Scientist: The target is a DUF3127 domain-containing protein from Capnocytophaga gingivalis.

Target sequence: MELQGRIKLITPIQEYGANGFRKRELIIVTEEQYPQTISLEFTQGNCELLNGYQPGQVVKVTFDVRGREWTNPQGETKYFNSLVAWRIVNVEAQAQAPVQASTQATPPPPPPAQAPQGGTTFTPQPAVAPSGNDLEDDGLPF

Starting minibinder: SPEAAAARAIGYAARIFDEAKRLGPEKMSKKEMMRRFARLVKNMSGEPLEEGLALFLALMDDLD

Predicted structure:
């Protein structure tokens, strides 16, 4: 199965157990009338497929649907599904690279008056990644 | 706390998986793994349980 969407989040590779099971999640938002936020998991060697991707890119992800039942000690059976991805390709970067190179579509060419100022809305991420990183993200599963 | 509960569930999943890898399928079946995990998390609910269970199921699939 395949889905296309814009990357919202790529989690770090997490490693579990002494045998080193690796897992990573990709969160995409589909670009449709009612956008869907989809979590896809990459495991083991597939975790490395996400290297070189970043939030904001439009990607096509190929995955399998995995289903499992789980029975609690009271005998109640519940059903769970996961999307186990094994391929990702960048759609937007391919299309954008040529357009960007041509630059014919950038009419307001304004290299802003100064190097960093102009056209960038300018809160150059005053959202300052460093501050955000230092505080509550203790990193581990909450 | 919810964070501590999630860490416990994740730890249970990882430990069962390590044991299953060590013992092999003849001594630790997937059915036994599920039974052990269910017993360890029987008093958990909500997001902490779901996080641990998500990892547990991913680990079970990796054994395939």
């Amino acid at each position: 199965m395949e889905l296309q969407g814009r990357i919202k989040l790529i989690t770090p590779i997490q490693e579990y157990g002494a045998n080193g099971f690796r897992k990573r999640e990709l969160i995409i938002v589909t670009e449709e009338q009612y956008p869907q936020t989809i979590s896809l998991e990459f495991t083991q060697g597939n975790c490395e497929l996400l290297n070189g991707y970043q939030p904001g890119q439009v990607v096509k992800v190929t995955f399998d649907v995995r289903g499992r039942e789980w029975t609690n000690p009271q005998g109640e059976t519940k059903y769970f599904n996961s999307l186990v991805a094994w391929r990702i390709v960048n759609v937007e970067a391919q299309a954008q690279a040529p357009v960007q190179a041509s630059t014919q579509a950038t009419p307001p060419p304004p290299p802003p008056a100064q190097a960093p100022q102009g056209g960038t809305t300018f809160t150059p991420q005053p959202a300052v990644a460093p501050s955000g990183n230092d505080l509550e993200d203790d990193g581990l599963p909450f | 706390s919810p964070e501590a509960a999630a860490a416990r569930a994740i730890g249970y999943a990882a430990r069962i998986f390590d044991e299953a890898k060590r013992l092999g399928p003849e001594k630790m079946s997937k059915k036994e793994m599920m039974r052990r995990f269910a017993r360890l998390v029987k008093n958990m609910s909500g997001e902490p349980l779901e996080e641990g269970l998500a990892l547990f199921l991913a680990l079970m699939d990796d054994l395939d």

All structures and binding effects here are predictions, with no binder made or measured.

What does Leu55→Asp do in the binder's third helix?

Colleague: It underperforms the starting design in silico. Leu55 rests against the target's Tyr16 and Phe21, and a charge probably suits those rings poorly. The variant can't be placed reliably, so its contacts are uncertain. The start remains the baseline.

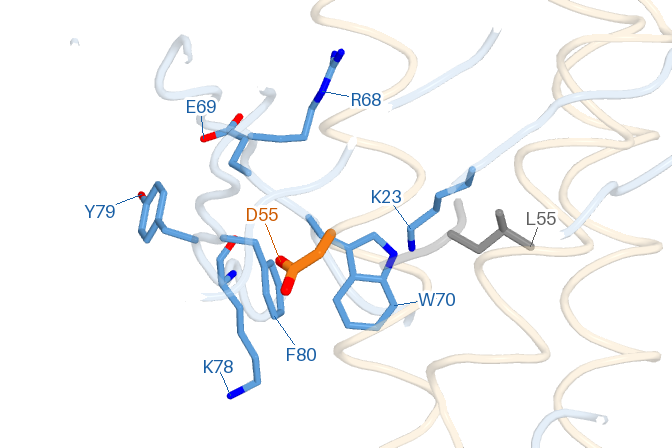
Leu55→Asp overlaid on the earlier pose, with the old side chain gray, the new one orange, and target residues, including Arg68, Trp70 and Phe80, blue. These views use one predicted model apiece and draw its polar contacts as dashes; the text goes by what most predictions agree on, which may be fewer bonds.

Scientist: What about Ile10→Leu/Ala58→Thr, in the first and third helices?

Colleague: The pair is predicted to be neutral and isn't kept. Leu10 loses isoleucine's contact with target Tyr16, while Thr58 meets target Phe21 as alanine does. The binder shifts and sheds contacts elsewhere, apparently at little net cost.

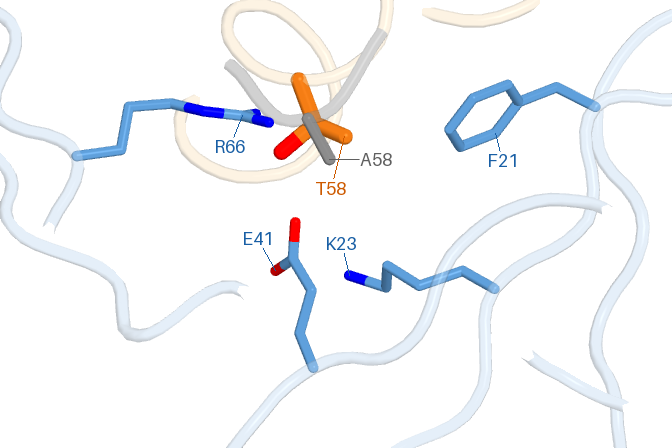
Ala58→Thr beside target Phe21, Lys23, Glu41 and Arg66.

Scientist: And Glu3→Arg, early in the first helix?

Colleague: Predicted binding is about the same, so the baseline stays. Glu3 has no stable partner, whereas Arg3 forms a salt bridge with target Asp134 in a shifted pose. Such pairs often add little when water competes for the charges.

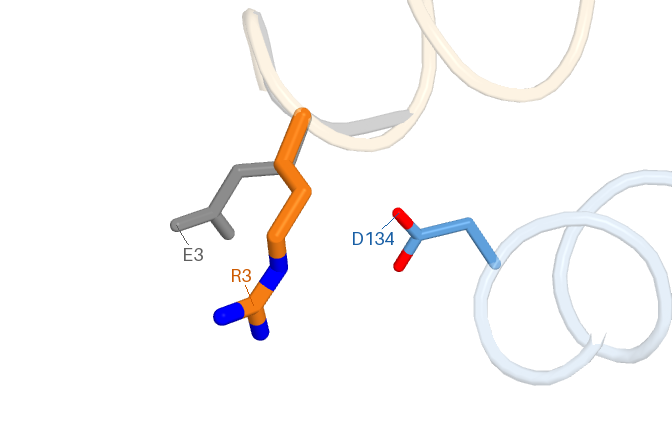
Glu3→Arg with target Asp134, the old binder overlaid on the new pose.

Scientist: How does Ala58→Ser/Met60→Arg fare in the third helix?

Colleague: It is expected to neither help nor hurt, and is set aside. The pose shifts, with Ser58 retaining target Phe21 and adding a hydrogen bond to target Glu41. Where Met60 only grazes target Arg68, Arg60 brings a like charge close, though binder Lys30 moves away from it. These effects may cancel.

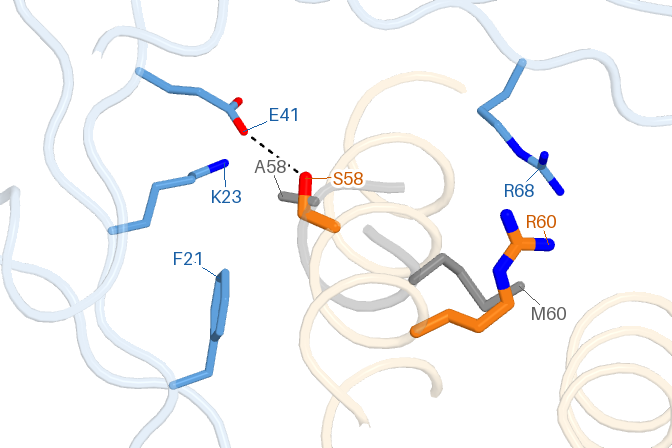
Ala58→Ser/Met60→Arg with target Phe21, Lys23, Glu41 and Arg68.

Scientist: What happens with Leu59→Met, on the same helix?

Colleague: It is predicted to be beneficial and enters the baseline. Leucine touches only Phe21 on the target, but methionine also reaches Tyr16 as the pose adjusts. Its longer, flexible chain probably fits across both rings better.

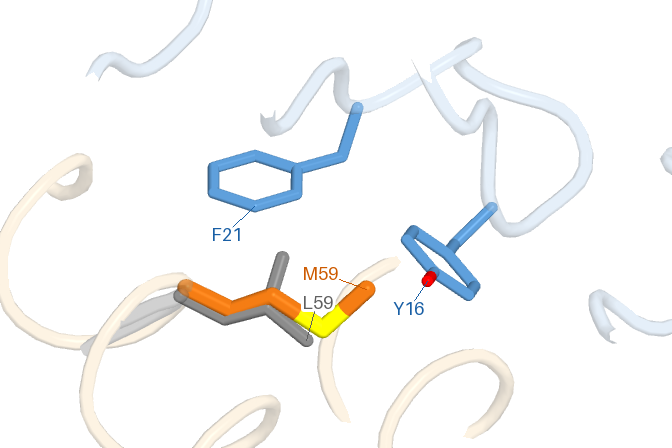
Leu59→Met with target Tyr16 and Phe21, the old binder overlaid on the new pose.

Scientist: And nearby Leu57→Phe?

Colleague: This outperforms the baseline by a large margin in silico and is carried forward. Leu57 lies against target Arg68 and Phe80. Phenylalanine keeps both and adds Trp70, although binder Lys42 loses target Pro73. A broad ring plausibly fills the space among these strand residues, lying against the aromatics and arginine's flat end.

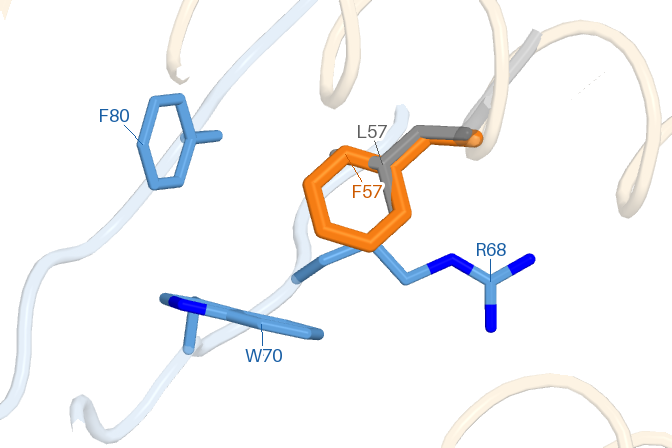
Leu57→Phe among target Arg68, Trp70 and Phe80.

Scientist: What does Glu50→Phe/Leu53→Phe do, earlier in that helix?

Colleague: It comes out level in silico and isn't adopted. Phe50 keeps target Phe80 but gives up glutamate's salt bridge to target Lys78. Phe53 meets target Trp70 and Phe80, as leucine does. Binder Leu49 gains contact with Trp70 while binder Phe37 and Val41 lose it, so the added bulk seems mainly to redistribute packing.

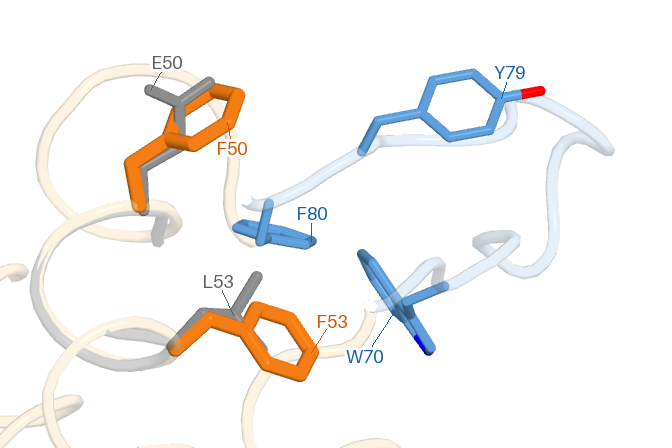
Glu50→Phe/Leu53→Phe with target Trp70, Tyr79 and Phe80, the old binder overlaid on the new pose.

Scientist: How about Ile10→Ser in the first helix?

Colleague: The replacement is predicted to be neutral, and Ile10 stays. Serine still touches target Tyr16, suggesting that this position needs no large hydrophobic group.

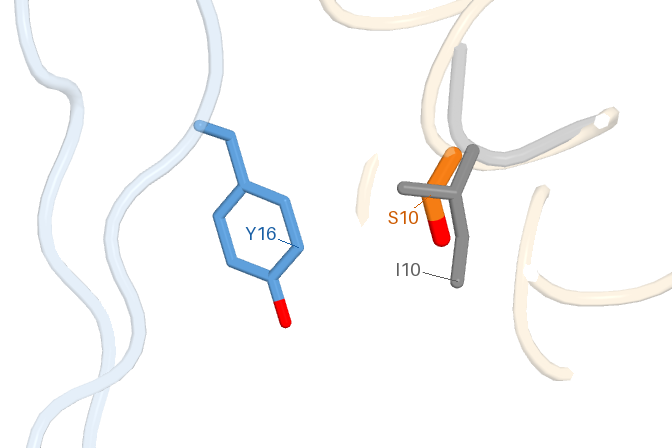
Ile10→Ser beside target Tyr16.

Scientist: What comes of Met60→Gln/Asp61→Gln in the third helix?

Colleague: It is predicted to destabilize the complex and is dropped. Neither residue at position 60 holds a steady target contact here. Asp61 forms a salt bridge with target Arg68, whereas Gln61 simply leans on target Arg66. Losing the negative charge is the likelier cause, though this round doesn't separate the replacements.

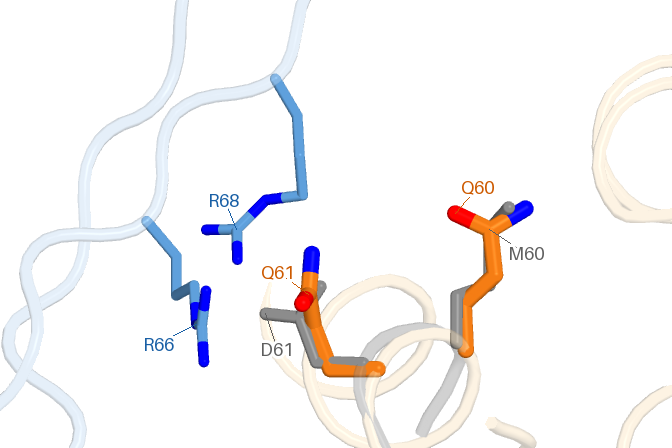
Met60→Gln/Asp61→Gln with target Arg66 and Arg68, the old binder overlaid on the new pose.

Scientist: And Leu53→Met, also in the third helix?

Colleague: That is expected to hurt, so leucine stays. Both side chains contact target Trp70 and Phe80, but binder Glu50 slips off Phe80 in the variant. So small a difference doesn't clearly explain the result.

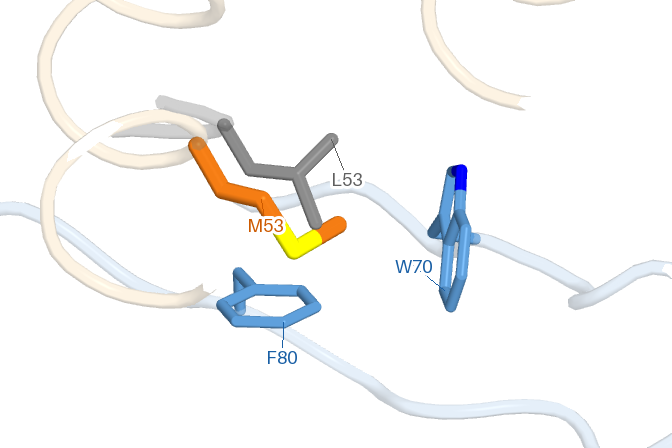
Leu53→Met against target Trp70 and Phe80.

Scientist: What about Glu50→Ser/Met59→Gly?

Colleague: It underperforms heavily in silico and is discarded. Ser50 keeps target Phe80 but loses the bridge to Lys78. Gly59 leaves target Tyr16 and only brushes Phe21, and the pose shifts. Glycine removes packing surface and tends to loosen helices, making it the stronger suspect, although both replacements could contribute.

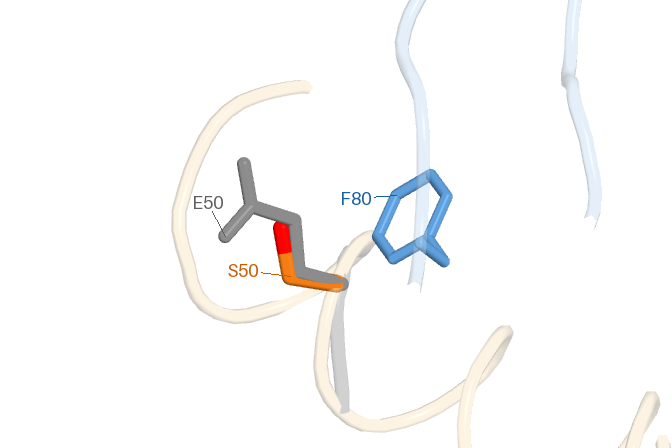
Glu50→Ser with target Phe80, the old binder overlaid on the new pose.

Scientist: How does Phe17→Tyr/Ala54→Arg do, in the first and third helices?

Colleague: The pair is predicted to stabilize the complex, and both join the baseline. Tyr17 preserves the ring contact with target Phe21 and adds a hydrogen bond to target Gln44. Position 54 goes from grazing target Lys23 to grazing Phe80, and binder Met60 settles against target Arg68. The hydrogen bond is a plausible reason, but neither replacement is assessed alone.

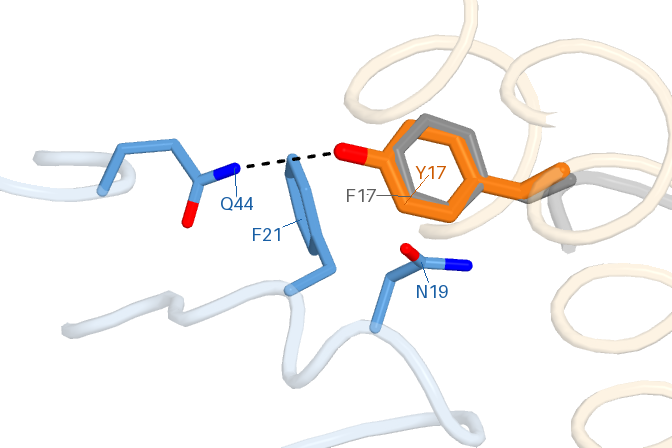
Phe17→Tyr near target Asn19, Phe21 and Gln44.

Scientist: And Met34→Ile/Glu50→Phe, in the second and third helices?

Colleague: The predicted effect is neutral, leaving the baseline unchanged. Ile34 touches target Trp70 as methionine does. Phe50 stays on target Phe80 and trades the Lys78 salt bridge for packing against that lysine. The pose shifts and binder Val41 leaves Trp70, with no evident net penalty.

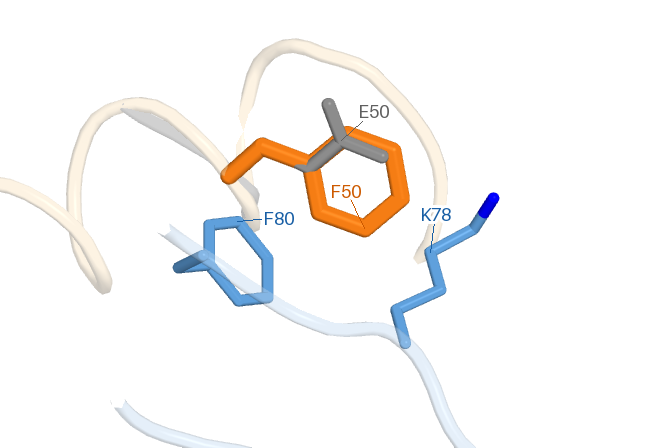
Glu50→Phe with target Lys78 and Phe80, the old binder overlaid on the new pose.

Scientist: What does Glu50→Ala do alone?

Colleague: It matches the baseline in silico and isn't kept. Alanine retains target Phe80 without bridging to Lys78, so that bridge looks dispensable. This also points toward Gly59 as the problem in Glu50→Ser/Met59→Gly.

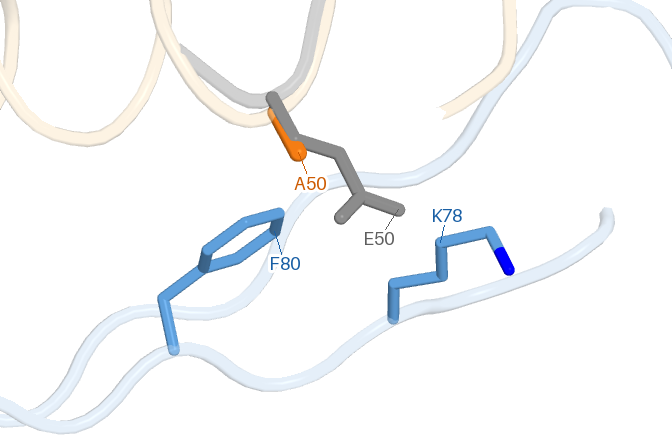
Glu50→Ala beside target Lys78 and Phe80.

Scientist: How about Phe57→Glu in the third helix?

Colleague: It is predicted to be strongly deleterious, so Phe57 stays. Glutamate forms a salt bridge with target Arg68 but abandons Trp70 and Phe80. The pose shifts, and binder Asp61 and Glu50 lose their bridges to target Arg68 and Lys78, respectively. A new charge pair apparently cannot replace the ring's packing.

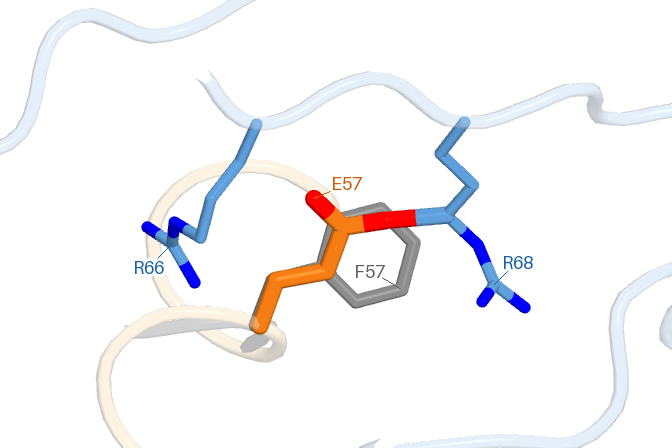
Phe57→Glu with target Arg66 and Arg68, the old binder overlaid on the new pose.

Scientist: And Phe37→Tyr in the second helix?

Colleague: No real change in binding is expected, and phenylalanine is retained. Either ring sits against target Trp70, and the added hydroxyl finds no target partner.

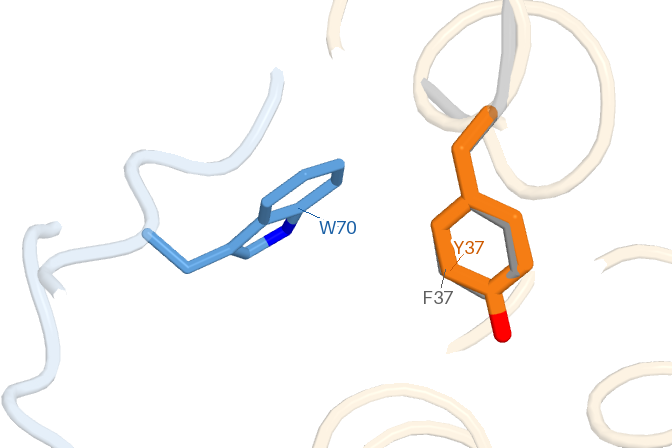
Phe37→Tyr with target Trp70, the old binder overlaid on the new pose.

Scientist: What happens with Ile10→Ala?

Colleague: It is neutral in silico, so the baseline holds. Even alanine touches target Tyr16, which fits the tolerance for serine at this first-helix position.

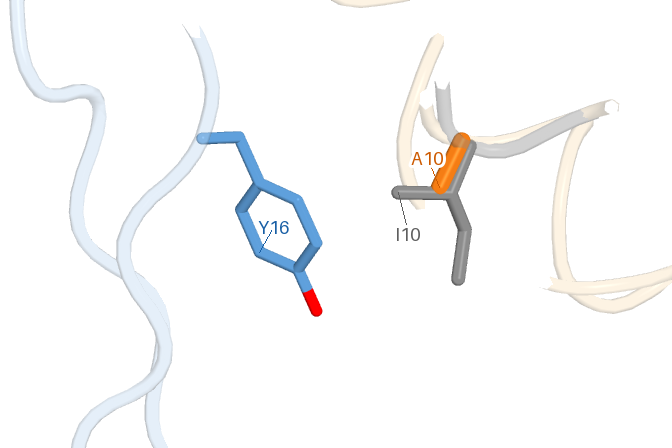
Ile10→Ala with target Tyr16, the old binder overlaid on the new pose.

Scientist: What about Tyr17→Ser/Ala38→Val, in the first and second helices?

Colleague: The combination is expected to hurt and isn't carried forward. Serine loses tyrosine's contacts with target Phe21 and Gln44. Val38 meets target Trp70 as alanine does, but binder Phe57 loses touch with that ring. The missing tyrosine, crowding by valine, or both could be responsible.

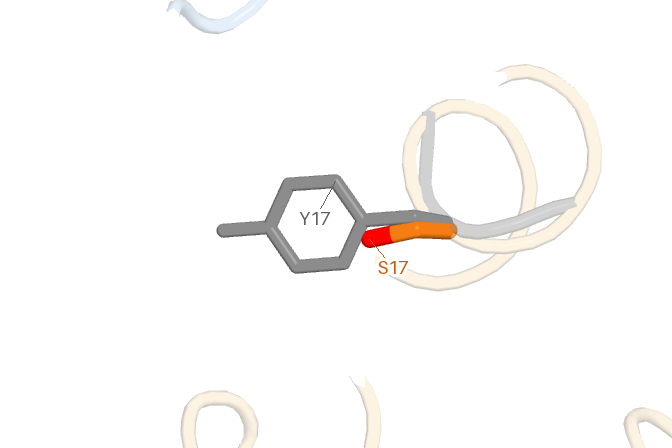
Tyr17→Ser, the old binder overlaid on the new pose, with no target residue near enough to draw.

Scientist: Which design ranks highest overall?

Colleague: The one carrying Phe17→Tyr/Ala54→Arg/Leu57→Phe/Leu59→Met. It far outperforms the start in silico, and its interface is confidently predicted.

Final sequence: SPEAAAARAIGYAARIYDEAKRLGPEKMSKKEMMRRFARLVKNMSGEPLEEGLRLFFAMMDDLD

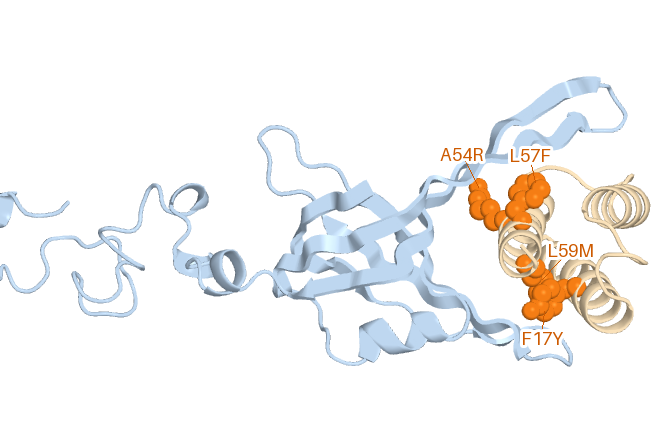
The whole final complex, with the target pale blue, the binder pale orange and side chains that differ from the start as orange spheres.

Scientist: So what does this target want from a binder?

Colleague: The predictions favor hydrophobic cover over two aromatic patches. At target Trp70 and Phe80, they favor phenylalanine at binder position 57, supported by Leu53 and the second helix. At target Tyr16 and Phe21, they favor leucine at 55, methionine at 59 and probably a ring at 17, where tyrosine also reaches target Gln44.

Polar contacts surround those patches. An acid at binder position 61 appears to suit target Arg66 and Arg68. Binder Asp18 hydrogen-bonds to the target's Ala18 and Asn19 loop, and binder Asp62 to Gln44, though no round varies either. Positions 10 and 50 tolerate quite different side chains.

The predictions argue against acids at 55 or 57, methionine at 53 and probably glycine at 59. Above all, they favor keeping the aromatic patches covered over trading that packing for a salt bridge.